# Mutating a nanobody against UPF0250 protein B1C78_07980

The nanobody covers a surface of the bacterial UPF0250 protein B1C78_07980 made up of β-strands, a neighboring helix and a serine-containing loop. Nonpolar side chains lie there alongside polar and charged ones.

Target sequence: MSDEGIMQFPCRFPLKVMGPAVPEFSERVAEIVERHAPGTPDDAYSRRPSSGGRYLAITVVVEARSQAQLDALYRELNACELVTMVL

Starting nanobody: QVQLQESGGGLVQPGGSLRLSCAASGFTFENYGMSWVRQAPGEGREWVSSINGFTGRTWYADSVKGRFTIARDNVKNTLYLLMDSLKSDDTAVYYCAKGGAFDDDDFVDYWGQGTQVTVSS

All structures, and all verdicts on whether a mutation strengthens, weakens or maintains binding, are computed rather than measured. Numbering is sequential along each chain and follows no antibody scheme. Each step is made on, and compared with, the best design so far, called the template.

## Step 1: glycine 99 to leucine

Mutating glycine 99 to leucine in CDR3 gives a large predicted loss. Gly99 only grazes the target's Leu87, and with leucine the nanobody cannot be placed reliably. There is probably little room for a side chain here, and the template keeps glycine.

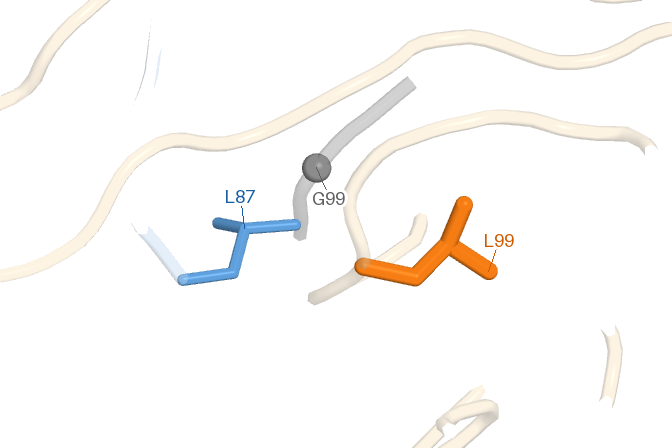
Glycine 99 to leucine beside the target's Leu87, with the old residue in gray, the new side chain in orange and the target in blue. Only one of the repeated predictions is pictured each time, with dashes for its possible hydrogen bonds; the description keeps to bonds found in a majority of the models.

## Step 2: aspartate 103 to threonine, phenylalanine 107 to methionine

Aspartate 103 to threonine and phenylalanine 107 to methionine, both in CDR3, together rank lower and are dropped. In the template, the backbone of Asp103 hydrogen-bonds to the target's Ser51, while Phe107 rests against the target's Met18, Arg48, Ser50, Ala57 and Leu87. The mutant yields no dependable model of the complex, and neither mutation can be blamed alone.

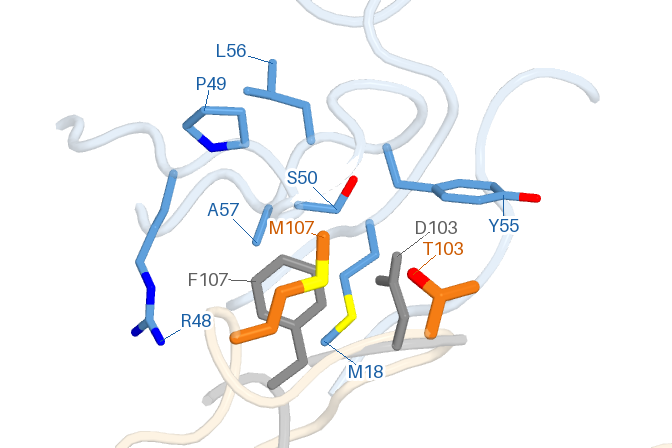
Aspartate 103 to threonine and phenylalanine 107 to methionine, with target residues including Met18, Arg48, Ser50 and Ala57.

## Step 3: tyrosine 32 to phenylalanine

With tyrosine 32 to phenylalanine in CDR1, predicted affinity rises. The ring still lies against the target's Val86 and Leu87, and a hydrogen bond to the target's Tyr74 gives way to packing on that residue. This suggests that the ring matters more than the hydroxyl on this largely nonpolar patch. Phe32 enters the template.

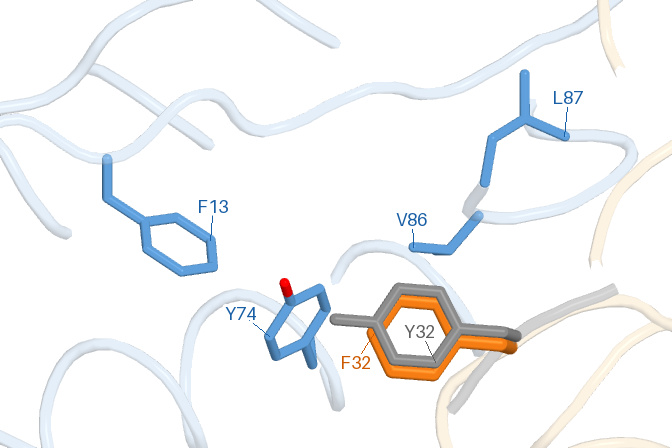
Tyrosine 32 to phenylalanine among the target's Phe13, Tyr74, Val86 and Leu87.

## Step 4: aspartate 103 to alanine

Aspartate 103 to alanine is computed to be unfavorable. In the current template, Asp103 hydrogen-bonds to Ser50 in the target's loop. Alanine touches that serine and bonds through its backbone to the target's Ser51, while the binder's Asn52 loses contact with the target's Met85. The polar loop seems to prefer a carboxylate to a methyl group, and aspartate stays.

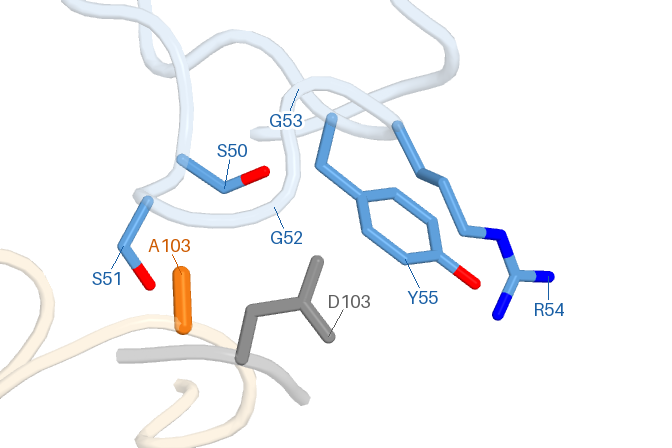
Aspartate 103 to alanine beside the target segment from Ser50 to Tyr55.

## Step 5: glycine 33 to tryptophan

Glycine 33 to tryptophan in CDR1 ranks far lower and is discarded. Gly33 forms a main-chain hydrogen bond with the backbone of Val86, in a target strand, and the mutant has no reliable binding position. Such a bond needs the two backbones close together, which a bulky indole probably prevents.

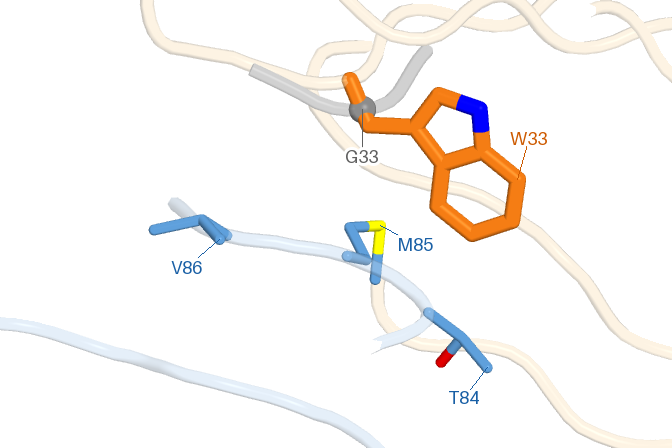
Glycine 33 to tryptophan beside the target's Thr84, Met85 and Val86.

## Step 6: phenylalanine 102 to tyrosine

Predicted affinity falls on mutating phenylalanine 102 to tyrosine in CDR3. Phe102 spans the target's Met18, Tyr55, Thr84 and Met85, whereas tyrosine keeps only the Met18 and Tyr55 contacts. The added hydroxyl may be hard to accommodate on this mostly nonpolar surface. The template retains phenylalanine.

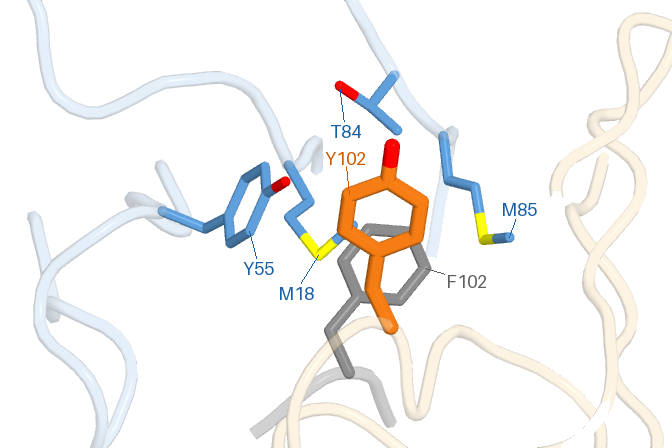
Phenylalanine 102 to tyrosine with the target's Met18, Tyr55, Thr84 and Met85.

## Step 7: phenylalanine 107 to glutamate

Phenylalanine 107 to glutamate brings a predicted loss and is not kept. Glutamate forms salt bridges with the target's Lys16 and Arg48 and preserves much of the ring's packing, though not on the target's Ser50. The binder's Asn52 also parts from the target's Met85. The salt bridges apparently do not repay the cost of removing a ring and placing a charge against the target's Met18, Ala57 and Leu87.

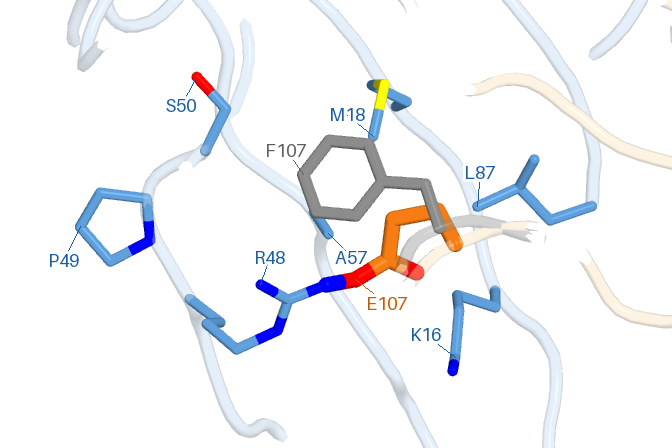
Phenylalanine 107 to glutamate, with target residues including Lys16, Met18, Arg48, Ala57 and Leu87.

## Step 8: arginine 57 to tyrosine, aspartate 104 to tyrosine

Combining arginine 57 to tyrosine in CDR2 with aspartate 104 to tyrosine in CDR3 is computed to be unfavorable. Both sit at the rim, where Arg57 brushes the target's Glu81 and Asp104 the target's Ser50 and Ser51. Tyr57 finds no lasting partner, Tyr104 only skims Ser51, and the binder's Asn52 again loses the target's Met85. The rings seem to add little, though their separate effects are unknown. Neither is kept.

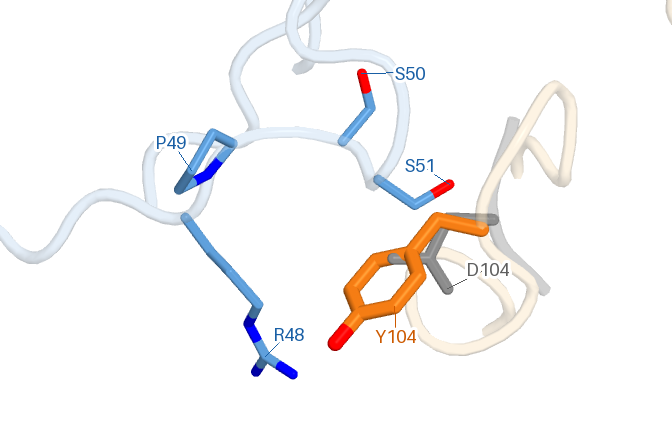
Aspartate 104 to tyrosine beside the target's Arg48, Pro49, Ser50 and Ser51.

## Step 9: glycine 33 to tyrosine

With glycine 33 to tyrosine, predicted affinity falls sharply. As with tryptophan, no trustworthy arrangement of the complex emerges. This supports the inference that a large ring obstructs backbone pairing with the target's Val86, and glycine remains.

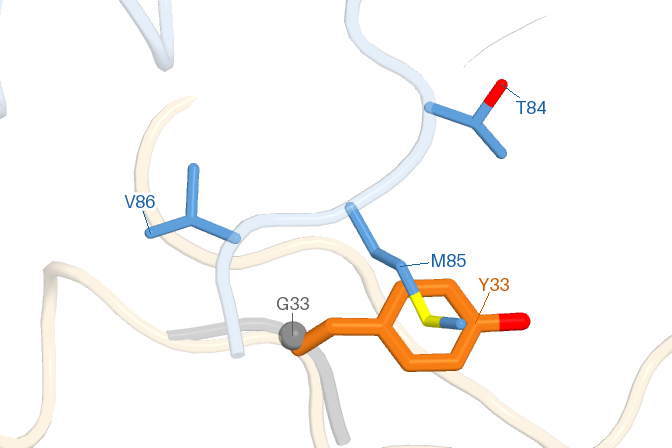
Glycine 33 to tyrosine beside the target's Thr84, Met85 and Val86.

## Step 10: phenylalanine 32 to aspartate

Phenylalanine 32 to aspartate ranks lower, leaving the template unchanged. Aspartate holds none of the ring's contacts with the target's Tyr74, Val86 and Leu87, and the nanobody shifts. The binder's Asn31 loses the target's Tyr74 and Asn78, and its Gly33 loses the backbone bond to the target's Val86. An aromatic ring here therefore appears to anchor its CDR1 neighbors.

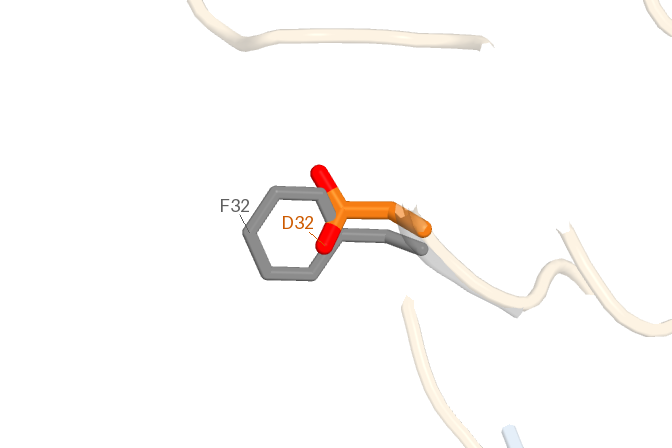
Phenylalanine 32 to aspartate, with the old binder laid onto the new pose and no target residue near enough to draw.

## Step 11: aspartate 109 to glutamate

Aspartate 109 to glutamate in CDR3 gives a predicted gain. Asp109 has no persistent contact with the target, but glutamate forms a salt bridge with the target's Lys16 and leans on its Leu87. The extra methylene probably brings the same charge within reach of the lysine. Glu109 joins the template.

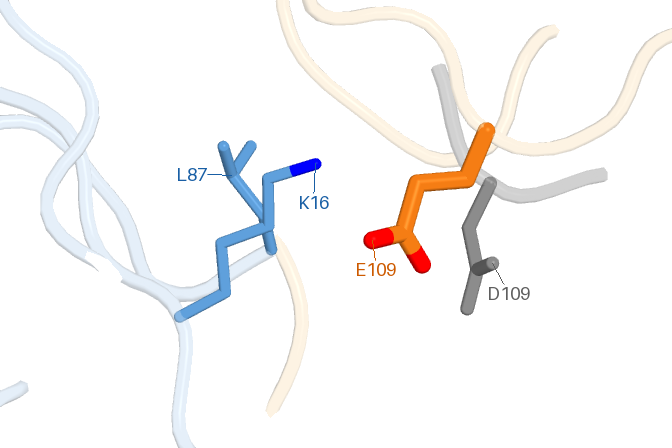
Aspartate 109 to glutamate with the target's Lys16 and Leu87.

## Step 12: asparagine 31 to tyrosine, phenylalanine 32 to tyrosine

Asparagine 31 to tyrosine together with phenylalanine 32 to tyrosine is computed to be favorable, and both are carried forward. Like Asn31, Tyr31 touches the target's Tyr74 and bonds through its backbone to the target's Asn78. It also extends along the target's helix, packing against Leu70 and Asp71 and hydrogen-bonding to Gln67 and the Asp71 backbone. Tyr32 keeps the target's Val86 and Leu87 but loses Tyr74.

In CDR2, Asn52 and Gly53 gain hydrogen bonds to the target's Asn78, and Phe54 meets the target's Tyr74. The binder's Phe107 gives up the target's Pro49 and Leu56. The wider helix contact could explain the result, since position 32 reverses an earlier predicted gain, but this step does not separate the two mutations.

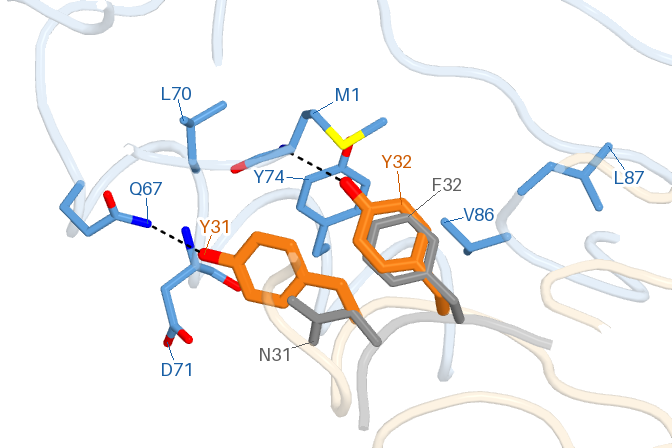
Asparagine 31 to tyrosine and phenylalanine 32 to tyrosine, with target residues including Gln67, Leu70, Asp71, Tyr74, Val86 and Leu87.

## Step 13: tyrosine 31 to phenylalanine

Tyrosine 31 to phenylalanine produces a predicted loss. Without the hydroxyl, the hydrogen bonds to the target's Gln67 and Asp71 disappear, as does packing on its Leu70. The CDR2 contacts gained in step 12 also go, although the binder's Tyr32 now bonds to the target's Tyr74. The hydroxyl likely helps seat the ring on the helix, and Tyr31 stays.

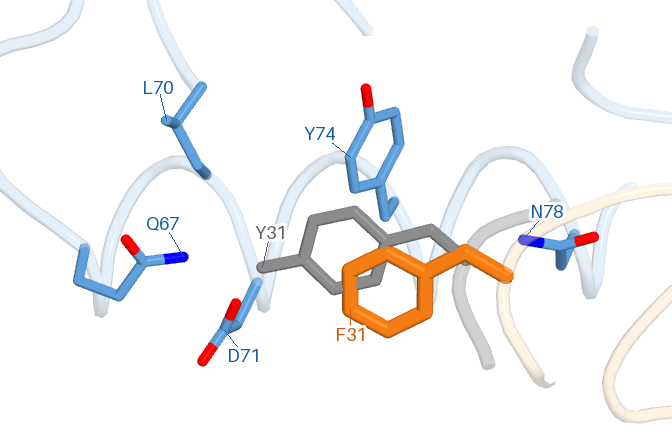
Tyrosine 31 to phenylalanine with the target's Gln67, Leu70, Asp71, Tyr74 and Asn78.

## Step 14: aspartate 103 to leucine

Aspartate 103 to leucine is computed to be strongly unfavorable and is dropped. In this template, Asp103 hydrogen-bonds to the target's Ser50, forms a salt bridge with its Arg54 and touches its Tyr55. Leucine offers only packing, against the target's Met18 and Tyr55. The binder's Asn52 and Thr55 also lose contacts with the target's Asn78 and Ala79, respectively. As with alanine, a nonpolar side chain seems a poor partner for this polar, basic loop.

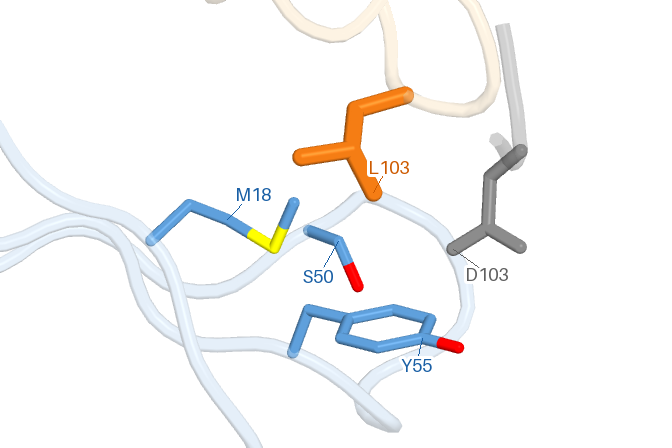
Aspartate 103 to leucine with the target's Met18, Ser50 and Tyr55, the old binder laid onto the new pose.

## Step 15: aspartate 106 to glutamate

Aspartate 106 to glutamate in CDR3 leaves predicted affinity about level, so the template keeps aspartate. Both residues hydrogen-bond to the target's Ser51. Glutamate trades a backbone hydrogen bond to the target's Arg48 for a salt bridge and touches its Ser50. Nearby, the binder's Ala101 gains the target's Met18, while Asp103 loses the target's Ser50 and Tyr55. These changes may simply cancel.

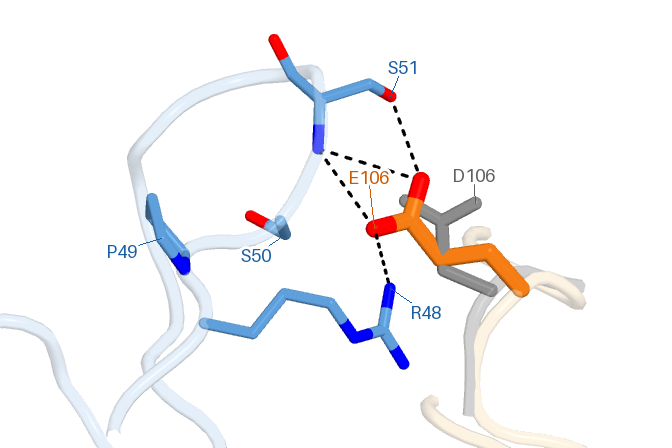
Aspartate 106 to glutamate beside the target's Arg48, Pro49, Ser50 and Ser51.

## Step 16: glycine 53 to leucine

Glycine 53 to leucine in CDR2 ranks higher and enters the template. The glycine's backbone bond to the target's Asn78 is lost, and leucine makes no stable contact of its own. The binder's Asn52 exchanges its bond to the target's Asn78 backbone for bonds to that side chain and the target's Thr84 backbone. In CDR1, Tyr32 gains a hydrogen bond to the target's Tyr74, while Tyr31 loses those to the target's Gln67 and Asp71 backbone. The effect may be indirect, as the contacts do not clearly explain it.

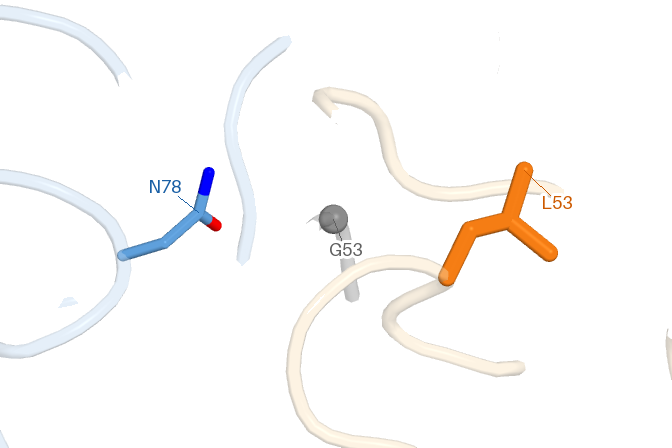
Glycine 53 to leucine near the target's Asn78.

## The resulting design

The best design overall comes from step 16 and ranks far higher than the start, with a confidently predicted interface. It carries asparagine 31 to tyrosine, glycine 53 to leucine and aspartate 109 to glutamate. Position 32 has returned to tyrosine.

Final nanobody: QVQLQESGGGLVQPGGSLRLSCAASGFTFEYYGMSWVRQAPGEGREWVSSINLFTGRTWYADSVKGRFTIARDNVKNTLYLLMDSLKSDDTAVYYCAKGGAFDDDDFVEYWGQGTQVTVSS

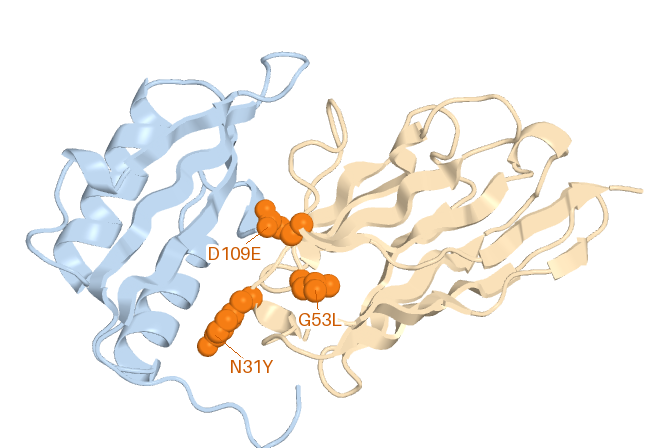
The whole final complex, with the target in pale blue, the binder in pale orange and side chains that differ from the start as orange spheres.

## What this target wants from a binder

The predictions favor aromatic rings on the target's strands and helix. Phenylalanines at binder positions 102 and 107 cover the surface around the target's Met18. A ring at binder position 32, either phenylalanine or tyrosine, covers the target's Val86 and Leu87. At binder position 31, tyrosine is preferred to phenylalanine, probably because it can hydrogen-bond to the helix. The binder's Asn52, Phe54 and Trp59 also line the interface but were not varied.

Around these rings, the predictions favor well-placed acids: the binder's Asp103 beside the target's Arg54, and its Glu109 reaching the target's Lys16. Either acid serves at binder position 106, and leucine is favored over glycine at binder position 53 for reasons that remain unclear.

The largest predicted losses come from bulk at the binder's Gly33 or Gly99 and from leucine in place of its Asp103. The predictions also advise against acids at binder positions 32 and 107, a hydroxyl on the ring at 102, alanine at 103, and paired tyrosines at 57 and 104.